The target was a TIGR02147 family protein from an unclassified Bdellovibrio.

Target sequence, possibly a single domain: MRQPDIFEFLNVHHFLQQMYAYRKFAEKNFSYQMWAEEMGIKDRSYLRQVVMGKRGVNAEMIERFLLNMKLNELEQQYFHILNEYSTTTTNELRDELGKKLIGLIKQKETL

Starting nanobody (both chains are numbered sequentially): DVQLVESGGGLVQPGGSLRLSCAASESFFRDHISAWYRQGPGEQRELVAVIISPTSTSYADSVKGRFTISRDNAKNMVYLLMSNLRPEDTAVYYCNRLSREPWGQGTQVTVSS

Folding the sequences together gives this model.
């Protein structure tokens, strides 16, 4: 199993779920408790709910995920847009955000 | 185990058209960006088109205006409509998620006068 590449995803929760699965595969004792401790989160159940898409990824959680996963600047920009893309309910905004995601992918491809 | 099956290639004259099809396992394209790549003789595989939604697509400059990528989520299919084909479009064409293994066998497109 390879580390998930955020640029391949169109749903932030599915990306986070694959990150959990990857770490569970790669690390003998990885768990939601360990992930929560790494991120400074007291309530592992809250973290699990966010990852599973039962709760949104608010601004505090975005910052904690970005720091924990050590995403580079372009990956961080993609994460922010992807999170908004995953939660928007209007077709017009989703289309606008989709164009921004493609723009970031093009920047990755030219680096 | 994922299988990617590209089809629809063939020999065509310059200016002609072809429609490529890509079939994959049900879950392969879900929540992922779908893409077409091509690889000419002695060249590296290059990205040709990507699709997020019917209104969110991007194309390599060399094919812009001539190629159209589309997706049918119900059938788990991705398509590439190629028009006004040129000899330089000759390549093996592959579908995939963006920059990913595994690769299918591809489908050969040959544009020859």
């Amino acid at each position: 199993m390879r580390q998930p590449d955020i640029f391949e995803f169109l749903n932030v929760h599915h990306f986070l779920q694959q990150m959990y699965a990857y770490r569970k595969f790669a690390e003998k004792n990885f768990s939601y408790q360990m992930w929560a401790e790494e991120m400074g989160i007291k309530d592992r159940s809250y973290l699990r709910q966010v990852v599973m898409g039962k709760r949104g990824v608010n601004a505090e959680m975005i910052e904690r995920f970005l720091l924990n996963m050590k995403l580079n600047e372009l990956e961080q920009q993609y994460f922010h847009i992807l999170n908004e893309y995953s939660t928007t309910t209007t077709n017009e905004l989703r289309d606008e955000l989709g164009k921004k995601l493609i723009g970031l992918i093009k920047q990755k491809e030219t680096l | 185990d994922v299988q990617l099956v590209e089809s629809g290639g063939g020999l065509v004259q310059p200016g002609g058209s072809l429609r490529l099809s890509c079939a994959a396992s049900e879950s392969f394209f879900r929540d992922h960006i779908s893409a077409w790549y091509r690889q000419g003789p002695g060249e590296q595989r290059e990205l040709v088109a990507v699709i997020i939604s019917p209104t969110s697509t991007s194309y390599a400059d060399s094919v812009k205006g001539r190629f159209t990528i589309s997706r049918d989520n119900a059938k788990n299919m991705v398509y590439l409509l190629m028009s006004n084909l040129r000899p330089e479009d000759t390549a093996v064409y592959y579908c995939n998620r963006l920059s990913r293994e595994p690769w299918g066998q591809g489908t050969q497109v040959t544009v020859s006068s």

All structures and binding effects described here were model predictions, and experiments might show otherwise.

## Step 1: H32Y, I52V, S58Y and L98E

For the variant combining H32Y, I52V, S58Y and L98E, predicted affinity fell relative to the starting nanobody, which remained the working design. In the binder, His32 (CDR1) had rested against target Glu8 and Phe9, and Ile52 (CDR2) against target Leu10, Tyr85, Gly98, Leu101 and Ile102. Binder Ser58 (CDR2) had met target Ile102 and Lys106, and binder Leu98 (CDR3) target Ile105. The variant could not be placed reliably, and no single substitution could be blamed.

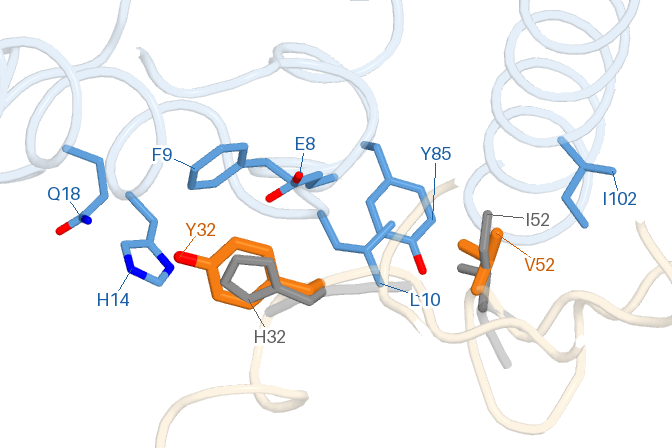
Binder substitutions I52V and H32Y near target Glu8, Phe9, Leu10, Tyr85 and Ile102, with old side chains gray, new ones orange and target residues blue. Only one of the repeated predictions is pictured each time, with dashes for its possible hydrogen bonds; some don't hold up in repeat predictions, and the text doesn't count them.

## Step 2: D31G

The bottom line on D31G was essentially unaffected binding in the prediction, and it was not retained. Binder Asp31 in CDR1 had contacted target Asn11 and His14, hydrogen bonding to the latter. Glycine gave up these contacts but kept the backbone-to-backbone hydrogen bond with target Leu10, while binder His32 gained a bond to the backbone of target Glu8. The aspartate side chain thus appeared dispensable in this setting.

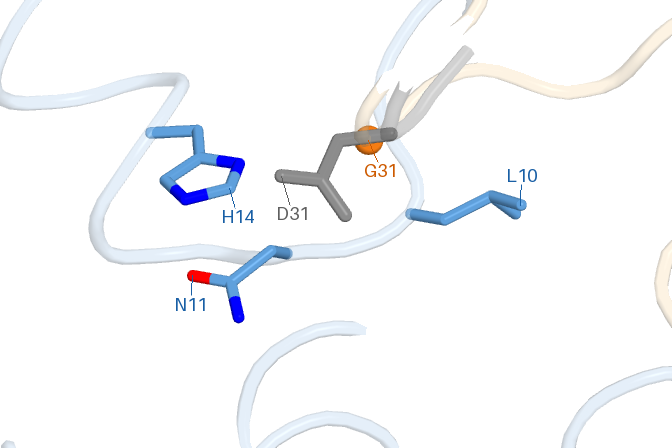
D31G beside target Leu10, Asn11 and His14.

## Step 3: I52Y, S53K, S58T and S99T

The binder was changed by I52Y, S53K, S58T and S99T. Predicted binding was impaired, and the set was discarded. Binder Ser53 (CDR2) and Ser99 (CDR3) had only grazed target Asp95 and Glu8, respectively, whereas Ile52 and Ser58 both leaned on target Ile102. Tyrosine may have been too large for the mostly nonpolar site around Ile52, but it was not tested alone, and the variant's position was uncertain.

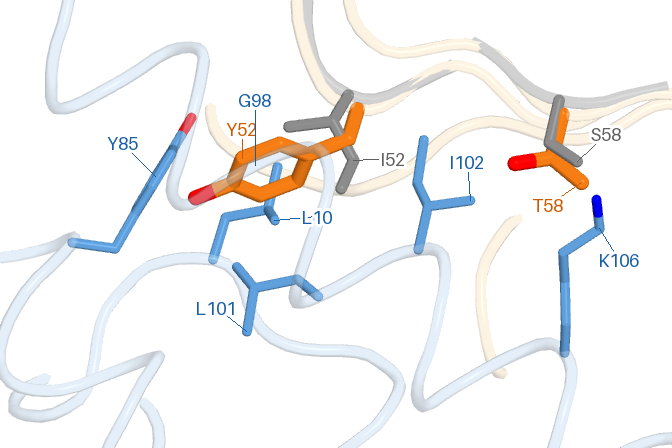
I52Y and S58T near target Leu10, Tyr85, Ile102 and Lys106, with the variant laid onto the earlier design's pose.

## Step 4: D31Y

Modelled binding under D31Y was roughly preserved, and the working design kept Asp31. The substitution exchanged the small acid beside target Asn11 and His14 for an aromatic ring. No dependable arrangement of the complex emerged, so it was unclear whether tyrosine replaced the lost contacts.

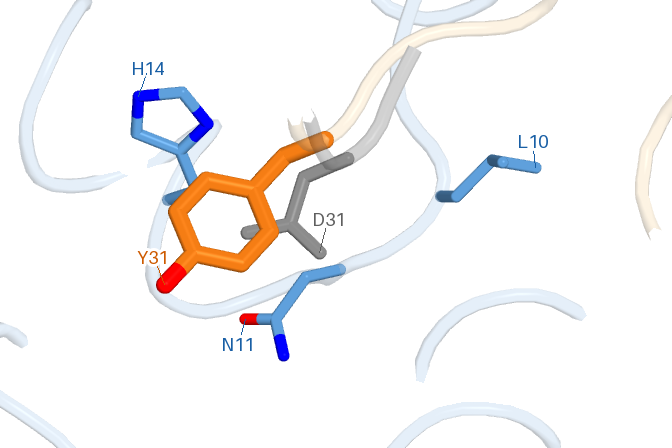
D31Y with target Leu10, Asn11 and His14.

## Step 5: T55Y

Benchmarked against the working design, T55Y ranked about equally for predicted binding and was not adopted. Binder Thr55 in CDR2 had hydrogen bonded to target Asp95, whereas tyrosine lay against that residue without the bond. The new surface contact may have offset the lost polar one.

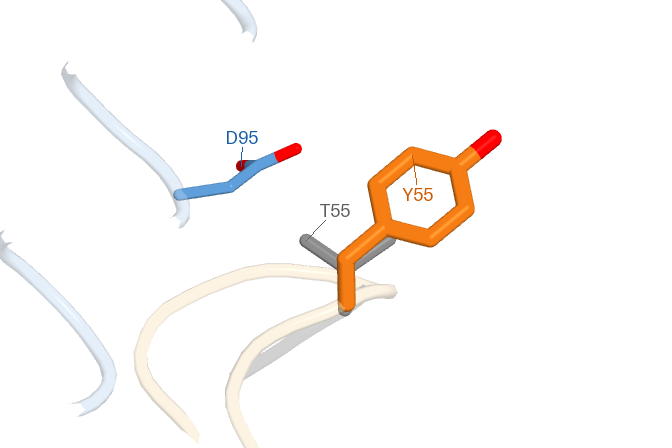
T55Y next to target Asp95.

## Step 6: D31S, I33Y, S56F and L98M

Relative to the working design, D31S, I33Y, S56F and L98M together seemed to disfavor complex formation in the model, and were dropped. Binder Ile33 in CDR1 had paired its backbone with that of target Glu8 and set its side chain against target Leu10 and Ile105, the latter shared with binder Leu98. Binder Ser56 in CDR2 had skimmed the target helix from Asp95 to Ile102. Rings at 33 or 56 could have crowded these surfaces, but without a trustworthy model of the complex, the four effects could not be separated.

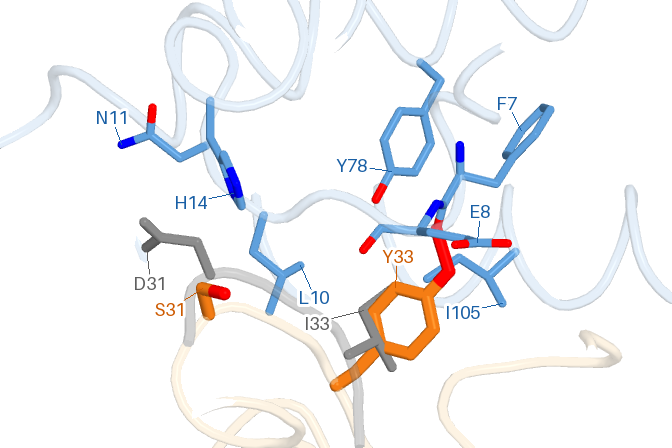
I33Y and D31S near target Glu8, Leu10, Asn11, His14 and Ile105.

## Step 7: I52F

For the I52F variant, computed affinity fell, and isoleucine was kept. Binder Ile52 had nestled where target Leu10 met the helical residues Tyr85, Gly98, Leu101 and Ile102. Phenylalanine is also hydrophobic, so the loss suggested that size and shape mattered here, although the variant's placement was unresolved. This agreed with the declines of the sets containing valine or tyrosine at 52.

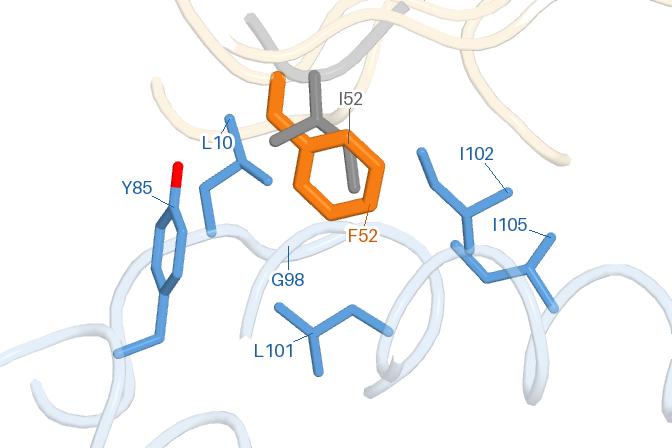
I52F among target Leu10, Tyr85, Gly98, Leu101 and Ile102.

## Step 8: D31Q

The verdict on D31Q was poorer predicted binding, and it was set aside. Glutamine removed the charge and lengthened the binder side chain facing target Asn11 and His14, and its own contacts could not be established. Because uncharged glycine and bulky tyrosine had both been tolerated, neither charge nor size alone explained the result.

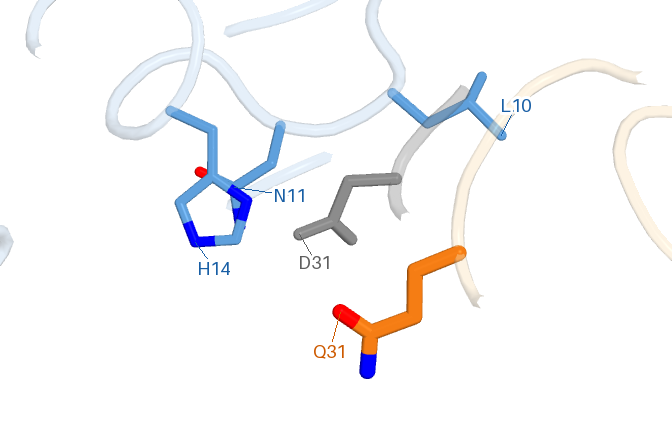
D31Q near target Leu10, Asn11 and His14, superimposed on the earlier design's pose.

## Step 9: S53I, S56Y, T57P and S58A

CDR2 was altered by S53I, S56Y, T57P and S58A. No net effect on binding was predicted, and the working design stood. Binder Ser53, Ser56 and Thr57 had made only glancing contact with the target helix bearing Asp95 and Ile102, while Ser58 sat more firmly against Ile102 and Lys106. The loose fit may have accommodated the changes, though the variant's orientation was doubtful.

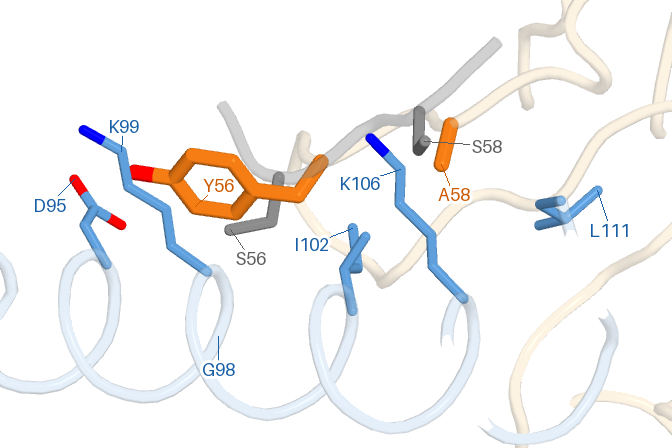
S56Y and S58A alongside target Asp95, Gly98, Lys99, Ile102 and Lys106.

## Step 10: R100E

Predicted binding under R100E was impaired, and the substitution was rejected. Binder Arg100 in CDR3 had lain close to target Arg2, so reversing its charge might have been expected to relieve repulsion. However, the target's acidic Asp5 and Glu8 were also nearby and may have repelled glutamate. No well-defined complex was available to check this inference.

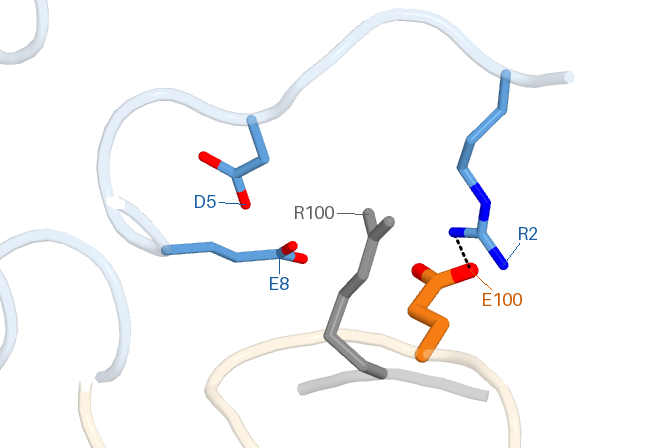
R100E near target Arg2, Asp5 and Glu8.

## Step 11: S53G

Compared with the working design, S53G ranked far higher for predicted binding and was carried forward. Like the serine, binder Gly53 merely brushed target Asp95, and the differences arose elsewhere. Binder Ser56 gained a hydrogen bond to the backbone of target Lys99, and now also bonded to the backbone and side chain of Asp95. Binder Ile33 lost its backbone bond with target Glu8, and framework Leu47 its contact with target Glu109. Glycine permits backbone angles that other residues resist, and may have let CDR2 settle more closely against the helix.

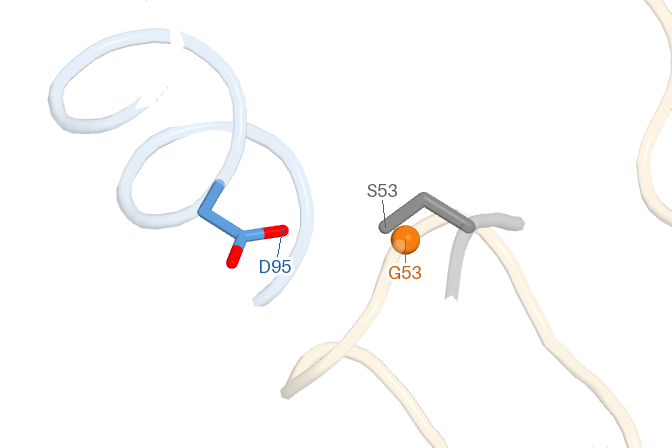
S53G beside target Asp95.

## Step 12: D31W, S56F, S58N and Y59L

Relative to the new working design, D31W, S56F, S58N and Y59L were predicted to disfavor complex formation strongly, and none was kept. Binder Asp31 had contacted target Leu10 and Asn11, Ser58 had met target Lys106 and Leu111, and Tyr59 (CDR2) had just reached Leu111. Phenylalanine at 56 removed the hydroxyl from a residue now hydrogen bonded to the target helix. That was a plausible cost, but it was not isolated, and the variant had no reliable placement.

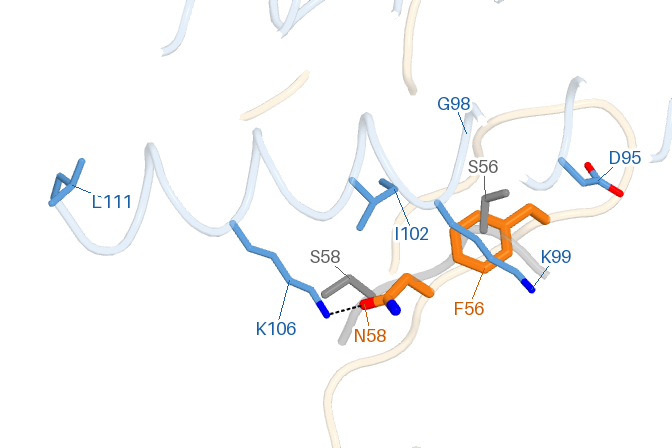
S56F and S58N near target Asp95, Lys99, Ile102, Lys106 and Leu111.

## Step 13: D31G

For the D31G variant, this time with Gly53 present, predicted affinity fell sharply, and Asp31 stayed. The aspartate had touched target Asn11 and bonded through its backbone to target Leu10, whereas glycine's contacts were undetermined. The same substitution had been neutral in step 2. The contacts did not explain the difference, but the effect evidently depended on the rest of the binder.

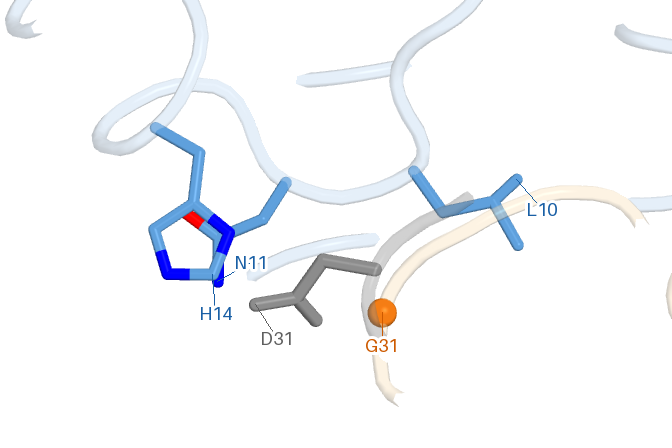
D31G with target Leu10, Asn11 and His14.

## Step 14: S56W

The result for S56W was much poorer modelled binding, and it was not taken up. Binder Ser56 had fitted against target Gly98 and Lys99 while hydrogen bonding to Asp95 and the helix backbone. The variant could not be positioned with certainty, but an indole probably could not reproduce so close a fit. Tyrosine had been tolerated here within the step 9 set, before Gly53 was introduced and these bonds formed.

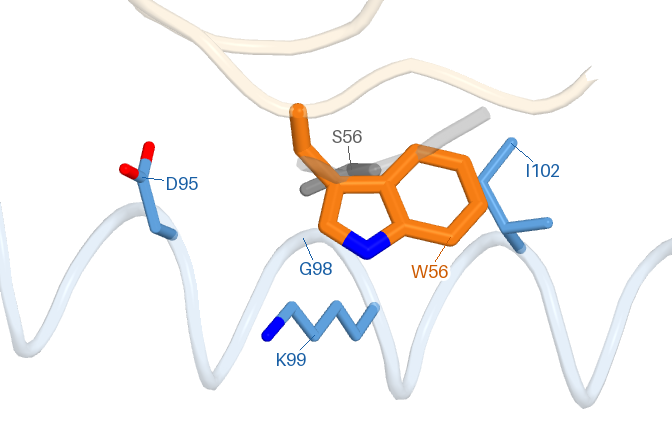
S56W against target Asp95, Gly98, Lys99 and Ile102.

## Step 15: S56R

The binder was changed by S56R. A large impairment of binding was predicted, and serine was retained. Arginine could in principle pair with target Asp95, but it brought a long, positively charged side chain toward target Lys99. Its actual contacts were unresolved. Together with S56W, the result suggested that the Gly53 design needed a small residue at binder position 56.

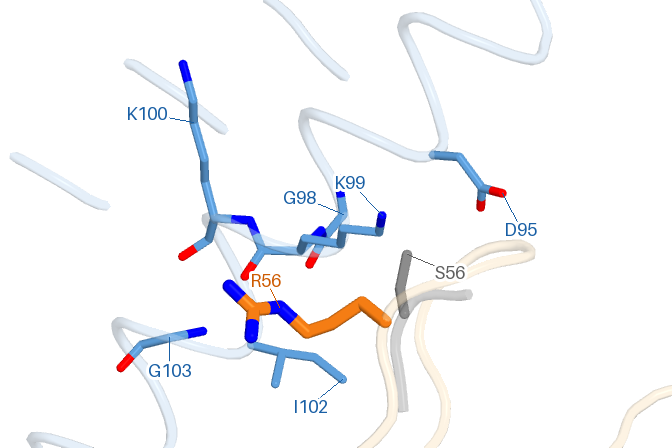
S56R near target Asp95, Gly98, Lys99 and Ile102, overlaid on the earlier design's pose.

## Step 16: H32K, I33V, P54Y and Y59I

Computed binding under H32K, I33V, P54Y and Y59I was impaired, and the working design was unchanged. Binder Lys32 met target Glu8 and Phe9 more fully than histidine had, and Val33 kept contact with target Leu10 and Ile105 while bonding to the Glu8 backbone. Elsewhere, binder Tyr37, Ser58 and Arg97 gained contacts with target Glu109, Lys106 and Glu8, respectively.

In CDR2, however, Tyr54 and Ile59 had no lasting contact with the target, Ser56 lost its bonds to target Asp95, and Ile52 left target Gly98. Replacing the rigid Pro54 may have loosened this loop, although that substitution was not tested alone.

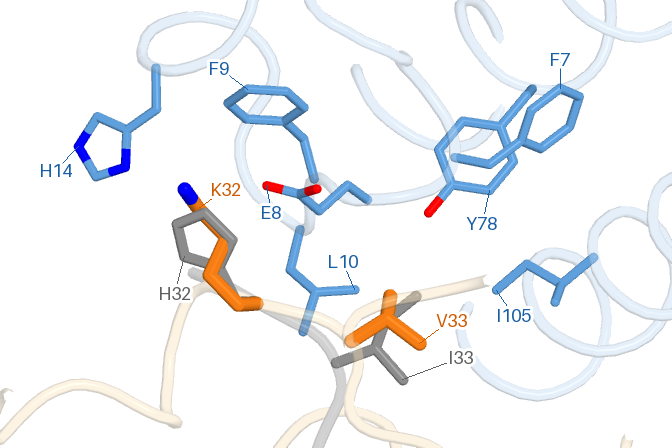
I33V and H32K near target Glu8, Phe9, Leu10, His14 and Ile105.

## Step 17: H32Y

Measured against the working design in the model, H32Y ranked far higher for binding and was adopted. Binder His32 had made only faint contact with target Glu8, Phe9, Leu10 and His14. Tyrosine lay against Glu8, Phe9 and His14 and hydrogen bonded to His14, suggesting that its larger ring filled this surface better.

Binder Phe28 also reached His14, Ile33 regained its backbone bond with Glu8, and Arg97 in CDR3 formed a salt bridge with Glu8. Binder Lys64 no longer lay near the like-charged target Lys106. These changes apparently outweighed the loss of Ile52's contact with target Gly98 and Ser56's bond to the Asp95 side chain. H32Y had also been in the lower-ranked step 1 set, where its companions or the absence of Gly53 may have masked its benefit.

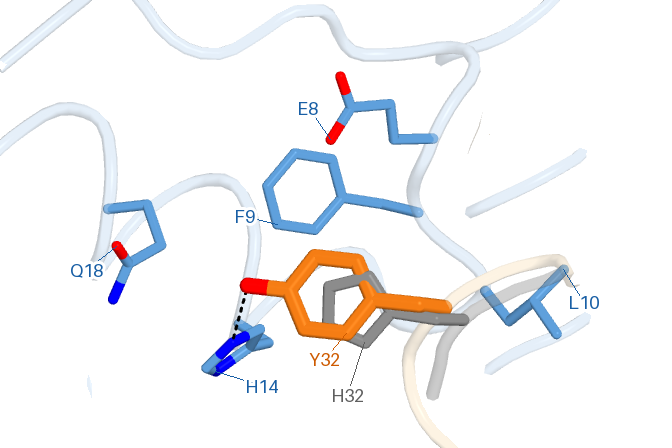
H32Y beside target Glu8, Phe9, Leu10 and His14.

## Step 18: D31G, I33V, L98Y and R100G

Relative to the working design, D31G, I33V, L98Y and R100G together seemed to favor complex formation in the prediction, and all were carried forward. Binder Tyr98 kept leucine's contacts with target Phe7, Ile105 and Glu109 and added hydrogen bonds to Lys108 and Glu109. Val33 preserved isoleucine's contacts, Gly31 retained only the backbone bond to target Leu10, and Gly100 lightly touched target Arg2 and Glu8.

Binder Ser56 gained contact with target Ile102 and Ser99 with target Asp5, while Phe28 and Tyr32 parted from target His14. Tyr98, with a ring for the nonpolar surface and a hydroxyl for the charged residues beside it, offered a plausible explanation, but the gain could be assigned only to the set.

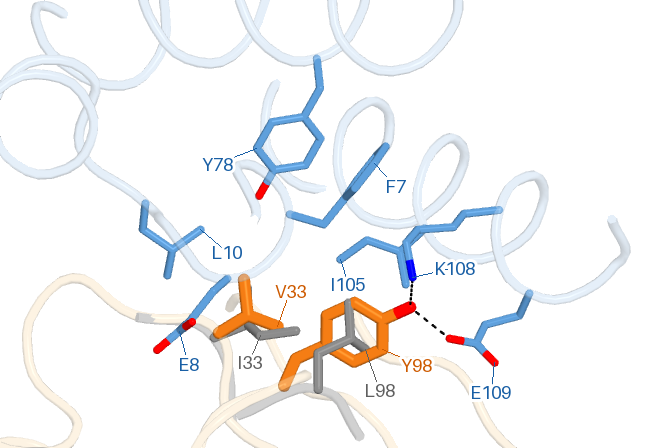
I33V and L98Y near target Phe7, Glu8, Leu10, Ile105, Lys108 and Glu109.

## The final design and the target's preferences

The step 18 variant was the best overall. It carried D31G, H32Y, I33V, S53G, L98Y and R100G, had a confidently modelled interface, and ranked far above the starting nanobody for predicted binding.

Final sequence: DVQLVESGGGLVQPGGSLRLSCAASESFFRGYVSAWYRQGPGEQRELVAVIIGPTSTSYADSVKGRFTISRDNAKNMVYLLMSNLRPEDTAVYYCNRYSGEPWGQGTQVTVSS

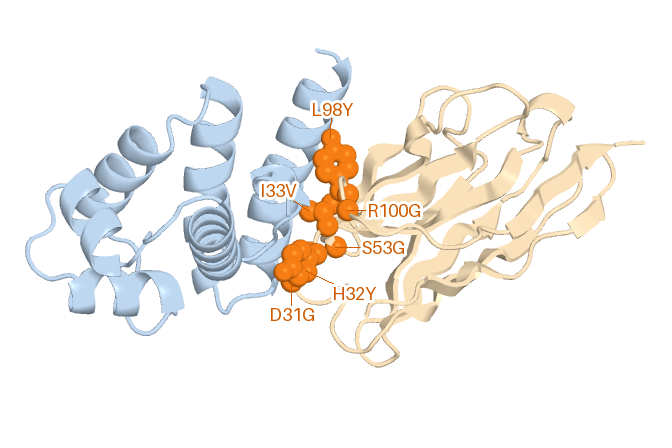
The whole final complex, with the target pale blue, the binder pale orange and side chains that differ from the start shown as orange spheres.

The predictions favored a binder that covered the target's nonpolar surface around Leu10, Tyr85, Leu101, Ile102 and Ile105 and made hydrogen bonds along its edges. In CDR1, this meant backbone bonds from positions 31 and 33 to target Leu10 and Glu8, tyrosine at 32 against Glu8 and Phe9, and a branched aliphatic residue at 33. In CDR2, it meant isoleucine at 52, glycine at 53 and a small hydroxyl-bearing serine at 56 against the helix at Lys99. In CDR3, the best model paired Arg97 with target Glu8, Ser99 with Arg2 and Asp5, and Tyr98 with Phe7, Ile105, Lys108 and Glu109, although these residues were not tested individually.

The predictions argued against an aromatic ring at binder position 52, glutamate at 100, glutamine at 31 and, once Gly53 was present, large side chains at 56. Glycine at 31 was neutral, strongly unfavorable or part of an improvement depending on the rest of the binder, so the predictions supported it only in the company of the other final substitutions.